The ASCH domain-containing protein from bacteria posed a problem of mixed chemistry. Nonpolar side chains on its surface lay among lysines and acidic residues, so a binder had to cover hydrophobic patches while leaving the neighboring charges either paired or in contact with water.

Target sequence: MEDLFDEEPKNFIISIKPNYALKIIDGVKTVELRRRFPVDNIKGGKVIVYASSPIKEIIGYAIIESVEKLSVAKLWRKYNKEACVEKDFFNTYFEGVEEGYAVSLSHPVKLELPIDVKSLEKKYKISAPQSYCYASAKILKAIGV

Starting minibinder, 88 residues: QQAELIAALRELLREMQAALAAVEERNRRRRRRGGRERRRARRREEALKELAETAKYLLQYRGRGPYPLSPSIVSGIWREFMRYLRQQ

The two are predicted to dock like this:
């Protein structure tokens, strides 16, 4: 009997710079740092990785293990290596905020055929997000999940 | 046309690496410049490093060979490098 209060974890599409996107899919970058990210009902959800310009493609996905809201100082101390981020970039990205989010990722999957932004817009009616958006069932099915 | 795109990206990477070496030498010689100017120079150097690292990663995608390139990816990297050169 189906429980009407069961909630499946949320799934996301994130936009991220190409070098970090590729590192996520390769399993080198296991933490994504964000100024804002939802914390409720996300463990086990998928993060679909959209590599921004100049790649402009969905290249793969990973599974969310956890999301932690931490002070910016603690984000750096705890996760700078796993996030594969340089200090200058980190300081600029988090300028003006006291807390941010560490999204821990596992089980990266590389798509054999990346999905370019034209296909996203034309076939799947999805615009590339500025930062992130919720992933629909349509795009999840397109990537085989 | 993958072979042509790969060759173009390799050549572009060589140019970026040469530019990066020149910038690093120039920044060593400018140790006495003011903090703001030194910070700007370092930010430009890091931007070029990131672009070169992206090109390298695309050419050596986890040792599996080149990422499937498109003309738009290669022209995008070229455009960003040209923007860097204009700002020197």
């Amino acid at each position: 009997m189906e429980d009407l209060f069961d909630e499946e974890p949320k799934n996301f599409i994130i936009s991220i710079k190409p070098n970090y996107a590729l590192k996520i899919i390769d399993g080198v970058k296991t933490v994504e740092l964000r100024r804002r990210f939802p914390v409720d009902n996300i463990k086990g959800g998928k993060v679909i990785v959209y590599a921004s310009s100049p790649i402009k493609e969905i290249i793969g996905y990973a599974i969310i293990e956890s999301v932690e809201k931490l002070s910016v100082a603690k984000l750096w101390r705890k996760y700078n290596k796993e996030a594969c981020v340089e200090k200058d970039f980190f300081n600029t990205y988090f300028e003006g905020v006291e807390e941010g989010y560490a999204v821990s990722l596992s089980h990266p999957v590389k798509l054999e055929l990346p999905i370019d932004v034209k296909s996203l817009e034309k076939k799947y009616k999805i615009s590339a997000p500025q930062s992130y958006c919720y992933a629909s069932a349509k795009i999840l099915k397109a990537i085989g999940v | 046309q993958q072979a042509e795109l790969i060759a173009a990206l390799r050549e572009l990477l060589r140019e970026m690496q040469a530019a990066l070496a020149a910038v690093e030498e120039r920044n060593r010689r400018r140790r006495r410049r003011g903090g703001r100017e030194r910070r700007r120079a370092r930010r430009r150097e890091e931007a070029l490093k990131e672009l070169a690292e992206t090109a390298k990663y695309l050419l050596q995608y986890r040792g599996r060979g080149p990422y499937p390139l498109s003309p738009s990816i290669v022209s995008g990297i070229w455009r960003e490098f040209m923007r860097y050169l204009r700002q020197q």

All structures and outcomes here were computed, and they describe the quality of a predicted interface with no experiment behind them.

At the start, the binder's second helix formed salt bridges from Arg42 to target Asp88 and from Glu50 to target Lys17, while its Tyr57 lay against target Leu22, Lys23 and Asp26. Binder Tyr67, in a loop, also covered target Leu22, and the fourth helix reached target Pro54 and Ile55. Each round applied replacements to the baseline, the best design up to that point.

## Round 1: Positions 42, 57 and 62

R42N/Y57Q/R62L made predicted binding much weaker. Binder Arg42 had paired with target Asp88, Tyr57 had supplied ring packing and a hydrogen bond to target Asp26, and Arg62, in the third helix, had only grazed that aspartate. The variant could not be placed reliably on the target, so the losses could not be traced individually. The starting design remained the baseline.

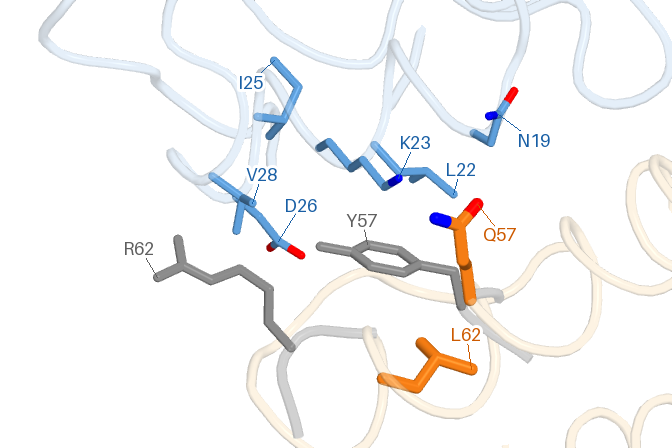
Y57Q and R62L near target Leu22, Lys23 and Asp26, with old side chains gray, new ones orange and target residues blue. In every panel, a dashed line is a polar contact in that particular model; the text follows the consensus of the predictions, so the two can differ.

## Round 2: Positions 46, 50 and 76

E46L/E50Q/G76A was expected to enhance affinity and became the baseline. Binder Glu46 had lacked a steady partner, whereas leucine rested on target Phe89. Gln50 exchanged the salt bridge for packing against target Lys17 and Phe89, and Ala76 met target Pro54, which glycine had hardly reached. Elsewhere, binder Glu53 gained a salt bridge to target Lys23. Covering an aromatic ring with uncharged side chains probably helped, although no replacement was tested alone.

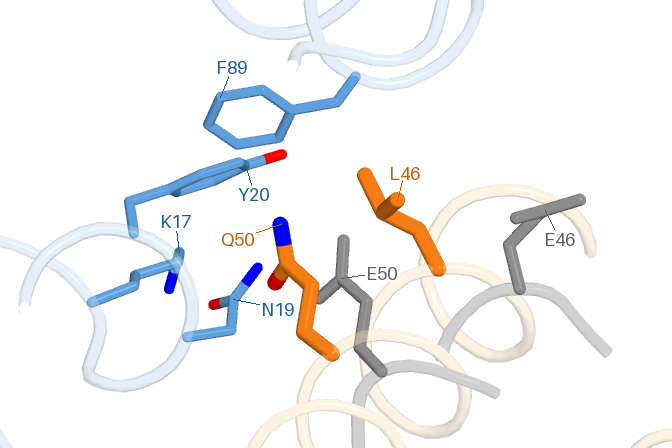
E50Q and E46L beside target Lys17, Asn19, Tyr20 and Phe89.

## Round 3: Positions 50, 57 and 64

With Q50N/Y57E/R64H, predicted binding was far weaker, and the baseline stood. The replacements shortened the amide beside target Phe89, removed the ring over target Leu22 and changed an arginine that had leaned on target Lys110. No dependable binding geometry emerged, so repulsion between the new Glu57 and target Asp26 was only a plausible contributor.

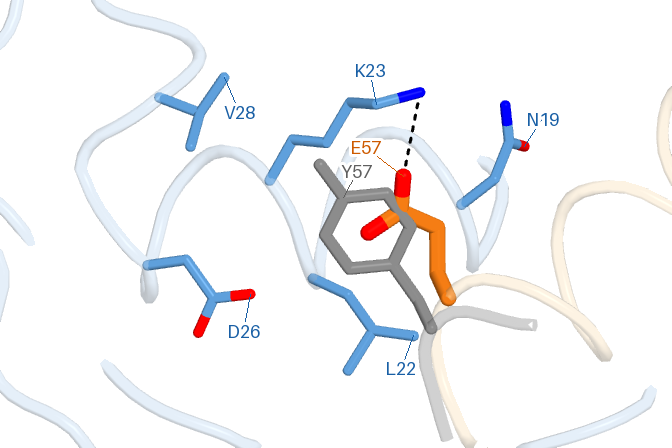
Y57E with target Leu22, Lys23 and Asp26.

## Round 4: Positions 53, 62 and 76

E53L/R62Q/A76M was expected to reduce affinity sharply and was dropped. Binder Leu53 touched target Asn19 and Phe89 but gave up glutamate's salt bridge to target Lys23. Gln62 lost arginine's faint contacts, and Met76 extended from target Pro54 to Ile55. Binder Tyr61 also came away from target Leu22 and Lys110. The added nonpolar contact apparently did not repay these losses.

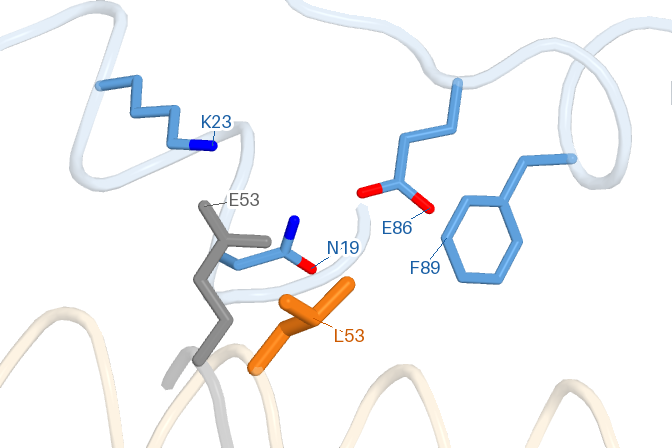
E53L among target Asn19, Lys23, Glu86 and Phe89.

## Round 5: Positions 61, 66 and 70

Predicted binding was much stronger after Y61P/P66V/S70T, and all three were carried forward. In the binder's third helix, Pro61 surrendered tyrosine's contacts with target Leu22 and Lys110. Val66 settled against target Leu22, Ile25 and Asp26, where proline had merely brushed Lys110. Loop position 70 stayed out of contact. The backbone of binder Gly65 also gained a hydrogen bond to target Lys110. Because proline restricts the backbone, relocating it may have let this segment fit more closely.

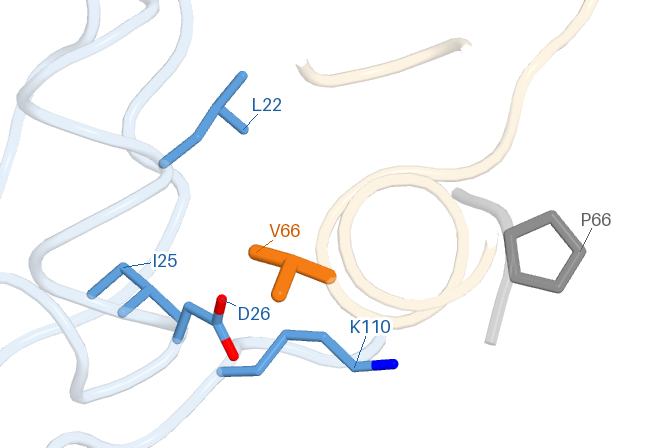
P66V near target Leu22, Ile25, Asp26 and Lys110, with the old binder laid onto the new pose.

## Round 6: Positions 39, 50 and 62

R39L/Q50L/R62M left predicted binding about the same and was not adopted. Binder Leu39 made fuller contact with target Glu95 than arginine had. Leu50 lost glutamine's hydrogen bonds to target Asn19 and Tyr20 but lay against Lys17, Tyr20 and Phe89. Met62 still touched target Asp26, without arginine's salt bridge or hydrogen bond. Nonpolar packing seemed to offset the missing polar interactions.

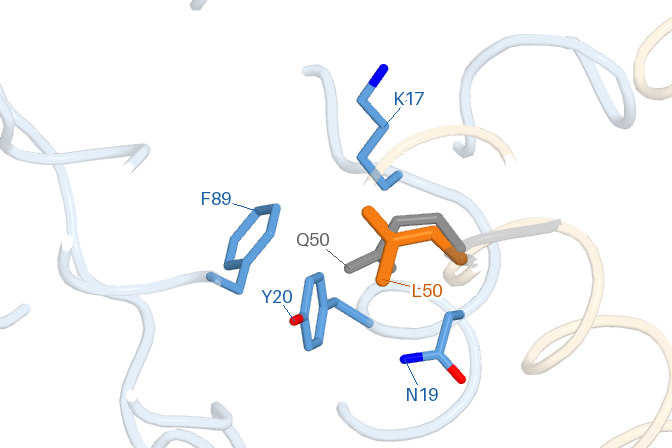
Q50L beside target Lys17, Asn19, Tyr20 and Phe89.

## Round 7: Positions 51, 57 and 62

L51R/Y57W/R62N gave much weaker predicted binding, leaving the baseline in place. Binder Arg51 kept leucine's contact with target Pro54 but brought a charge to that nonpolar ring. Trp57 reached target Val28 while losing tyrosine's hydrogen bonds to target Asp26 and the Leu22 backbone. Asn62 hydrogen-bonded to target Asp26 but could not keep the salt bridge. Any of these might have contributed.

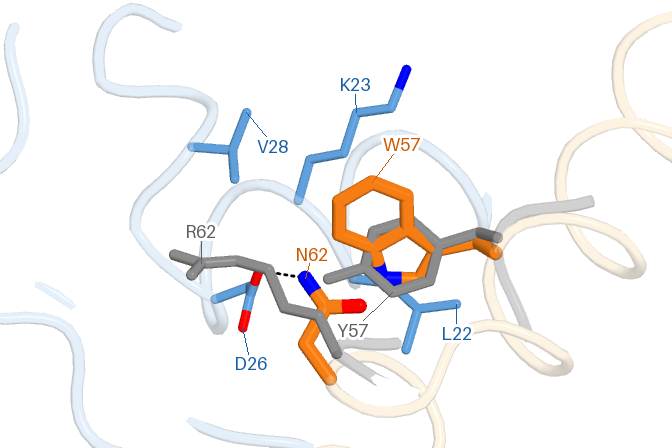
Y57W and R62N near target Leu22, Lys23, Asp26 and Val28.

## Round 8: Positions 39, 49 and 80

R39S/K49E/E80D was expected to reduce affinity greatly and was set aside. Binder Ser39 lost only a marginal contact, but reversing the charge at position 49 broke a salt bridge to target Asp88. In the fourth helix, Glu80 had hydrogen-bonded to target Ser53 and rested on Pro54. Aspartate, one methylene shorter, lost the bond and scarcely reached the proline despite having the same charge.

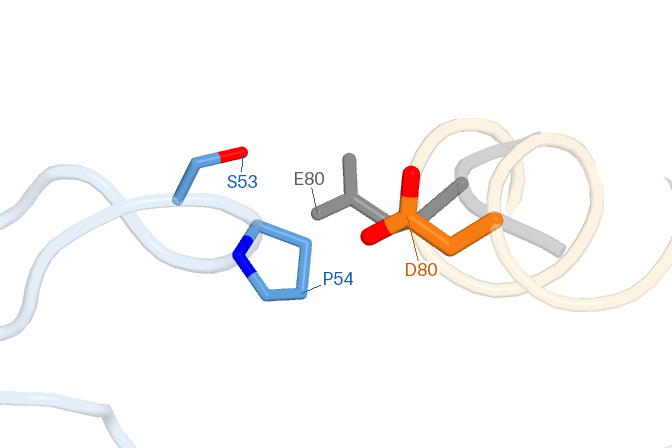
E80D beside target Ser53 and Pro54.

## Round 9: Positions 49, 76 and 80

Under K49S/A76E/E80A, predicted binding was far weaker, so nothing was retained. Binder Glu76 lay more fully on target Pro54 than alanine had and paired with target Lys56. However, Ser49 lost the bridge to target Asp88, and Ala80 lost target Ser53 and Pro54. Positions 49 and 80 had now been changed together twice with similar results, suggesting that at least one mattered.

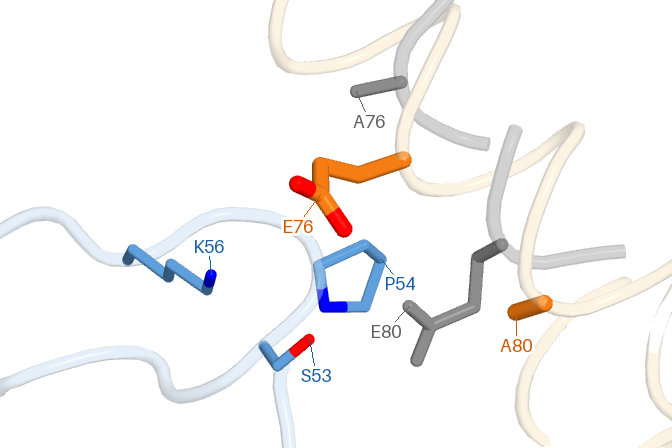
A76E and E80A with target Ser53, Pro54 and Lys56.

## Round 10: Positions 1, 66 and 76

Q1S/V66L/A76G weakened predicted binding and was discarded. Binder position 1 had no stable contact either way, and position 76 only skimmed target Pro54 in both forms. Leu66 lost all of valine's packing against target Leu22, Ile25 and Asp26, and the neighboring backbone bond to target Lys110 disappeared. The compact, beta-branched shape of valine probably suited this spot better.

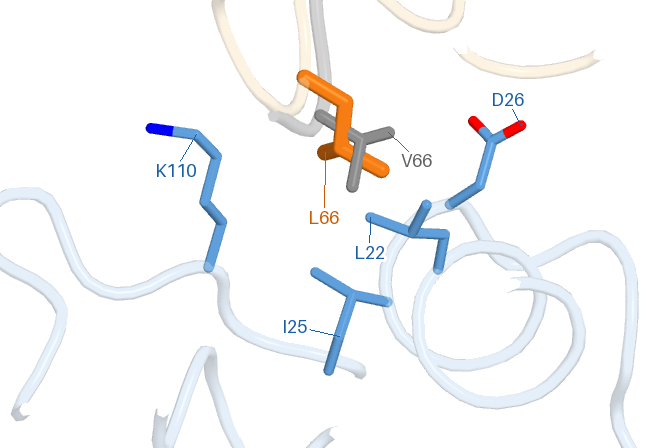
V66L near target Leu22, Ile25, Asp26 and Lys110.

## Round 11: Positions 42, 53 and 73

R42L/E53H/I73V was expected to reduce affinity substantially, and the baseline held. Binder Leu42 could not replace arginine's salt bridge to target Asp88, and the smaller Val73 no longer reached target Ile55. His53 kept contact with target Asn19 and removed a negative charge near target Glu86. Any relief was apparently outweighed, perhaps partly because binder Val66 also lost some packing.

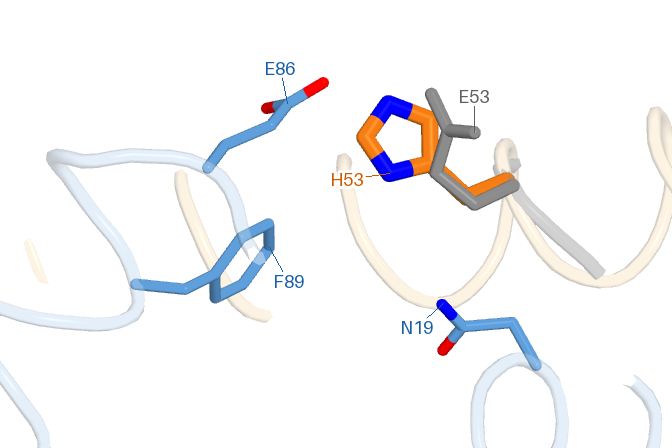
E53H among target Asn19, Glu86 and Phe89.

## Round 12: Positions 42, 46 and 57

Predicted binding became much weaker with R42Y/L46T/Y57Q, which was not kept. Binder Tyr42 lost the charge pairing with target Asp88. Leu46 had covered target Asp88, Phe89 and Thr92, whereas threonine just grazed Phe89. Gln57 found a hydrogen bond to the backbone of target Asn19 but lost target Asp26. Loosening several points along the second helix at once likely explained the decline.

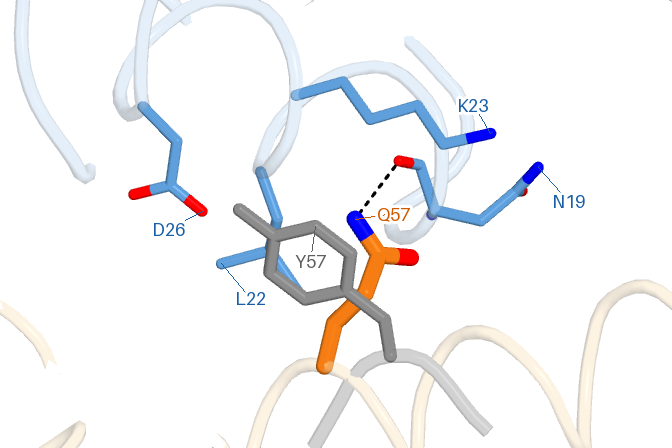
Y57Q with target Asn19, Leu22, Lys23 and Asp26.

## Round 13: Positions 58, 67 and 77

L58F/Y67W/I77L led to far weaker predicted binding, and the baseline was unchanged. Binder Phe58 increased contact with target Leu22, while position 77 remained marginal. Trp67 kept target Leu22 and Ile59 and reached Pro114, but lost Ile55 and tyrosine's hydrogen bond to target Glu57. Binder Arg62 also lost its bridge to target Asp26, hinting that the larger rings had disturbed the surrounding fit.

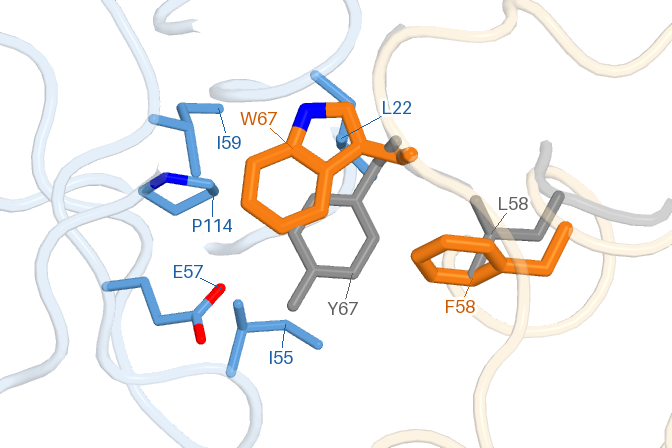
Y67W and L58F near target Leu22, Ile55, Glu57, Ile59 and Pro114.

## Round 14: Positions 27, 67 and 70

N27L/Y67L/T70S had little effect on expected affinity and was not carried forward. Binder positions 27 and 70 lay off the interface. Leu67 retained target Leu22 and Ile55 but lost Ile59 and the hydrogen bond to target Glu57, and binder Glu80 lost its bond to target Ser53. The contacts did not explain why this cost so little, but neither bond appeared essential.

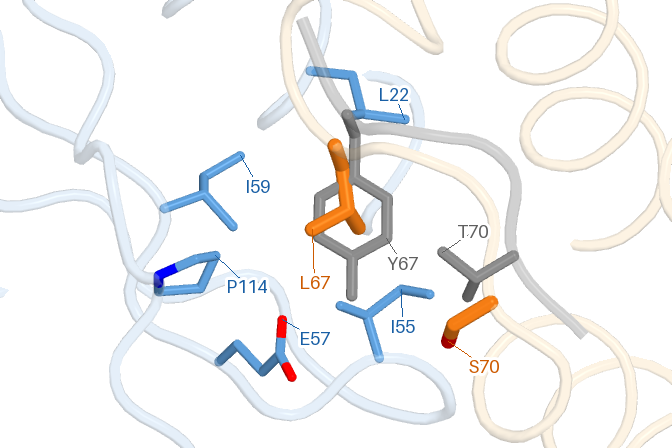
Y67L and T70S with target Leu22, Ile55, Glu57 and Ile59.

## Round 15: Positions 42, 45 and 65

R42E/E45R/G65A produced stronger predicted binding and became the baseline. Binder Glu42 placed a like charge near target Asp88, but Arg45, a helical turn away and previously an unengaged glutamate, took over the salt bridge. Binder Lys49 gained a further bridge to target Glu86, and Ala65 preserved glycine's backbone bond to target Lys110. Earlier removals of Arg42 had supplied no substitute cation, which may explain the contrast.

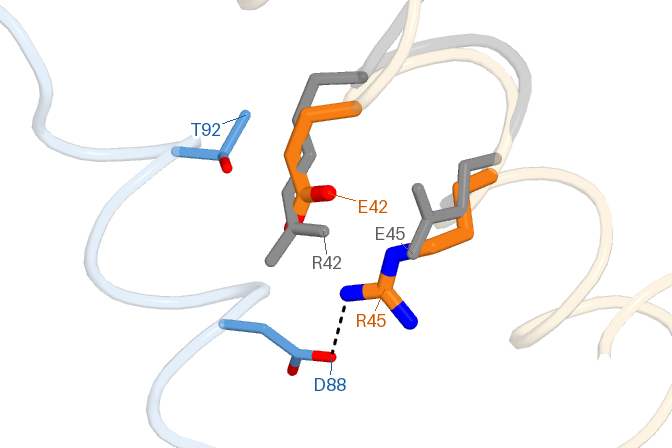
R42E and E45R beside target Asp88 and Thr92.

## Round 16: Positions 53, 57 and 58

After E53G/Y57W/L58M, predicted binding was essentially unchanged, and the baseline stayed. Binder Gly53 gave up most contact with target Asn19. Trp57 again traded the hydrogen bond to target Asp26 for contact with Val28, and Met58 extended from target Leu22 to Ile55. Tryptophan was thus tolerated in this setting, suggesting that the accompanying replacements had mattered in round 7.

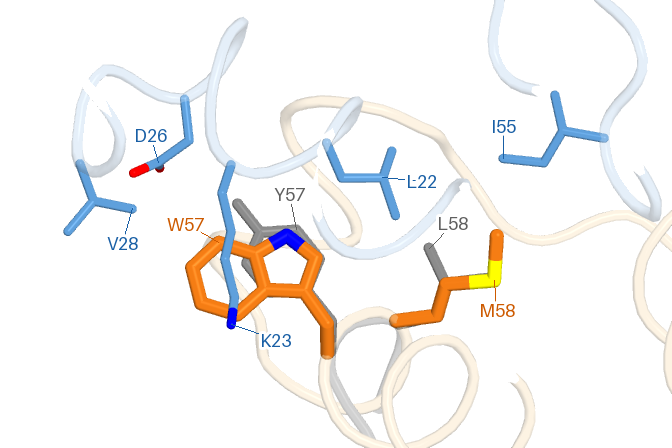
Y57W and L58M near target Leu22, Asp26, Val28 and Ile55.

## The resulting design

The best design came from round 15. It combined E46L/E50Q/G76A, Y61P/P66V/S70T and R42E/E45R/G65A, with a confidently modelled interface and much stronger predicted binding than the start.

Final sequence: QQAELIAALRELLREMQAALAAVEERNRRRRRRGGRERRRAERRRLALKQLAETAKYLLQPRGRAVYPLTPSIVSAIWREFMRYLRQQ

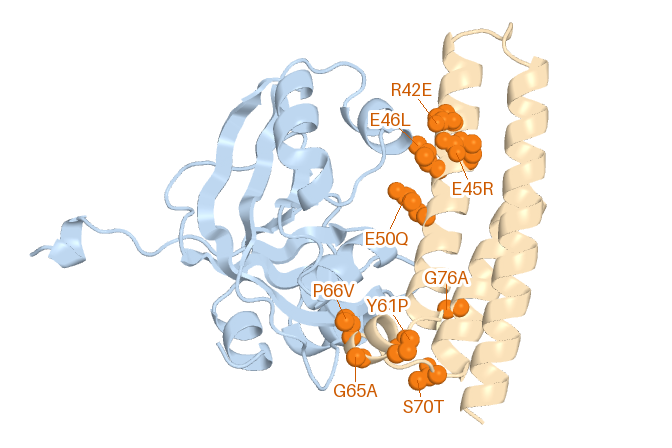
The whole final complex, with the target pale blue, the binder pale orange and side chains that differ from the start as orange spheres.

Because replacements always came in groups, the preferences at single positions remained inferences. Around target Leu22, the predictions favored an aromatic ring at binder position 57, a compact valine at 66, and tyrosine or leucine at 67. Over target Phe89, they favored leucine at binder position 46 and an uncharged glutamine or leucine at 50. Near target Pro54 and Ile55, the preferred binder set was Leu51, Ile73, a small Ala76 and the long side chain of Glu80.

The target's acidic Glu86 and Asp88 were best met by cations at binder positions 45 and 49, and target Asp26 by a long arginine or methionine at binder position 62. The predictions disfavored sets that removed those cations without a substitute, put a nonaromatic residue at 57, shortened side chains that had just reached the nonpolar surface at 46, 73 or 80, or added bulk at 66, 67 or 76.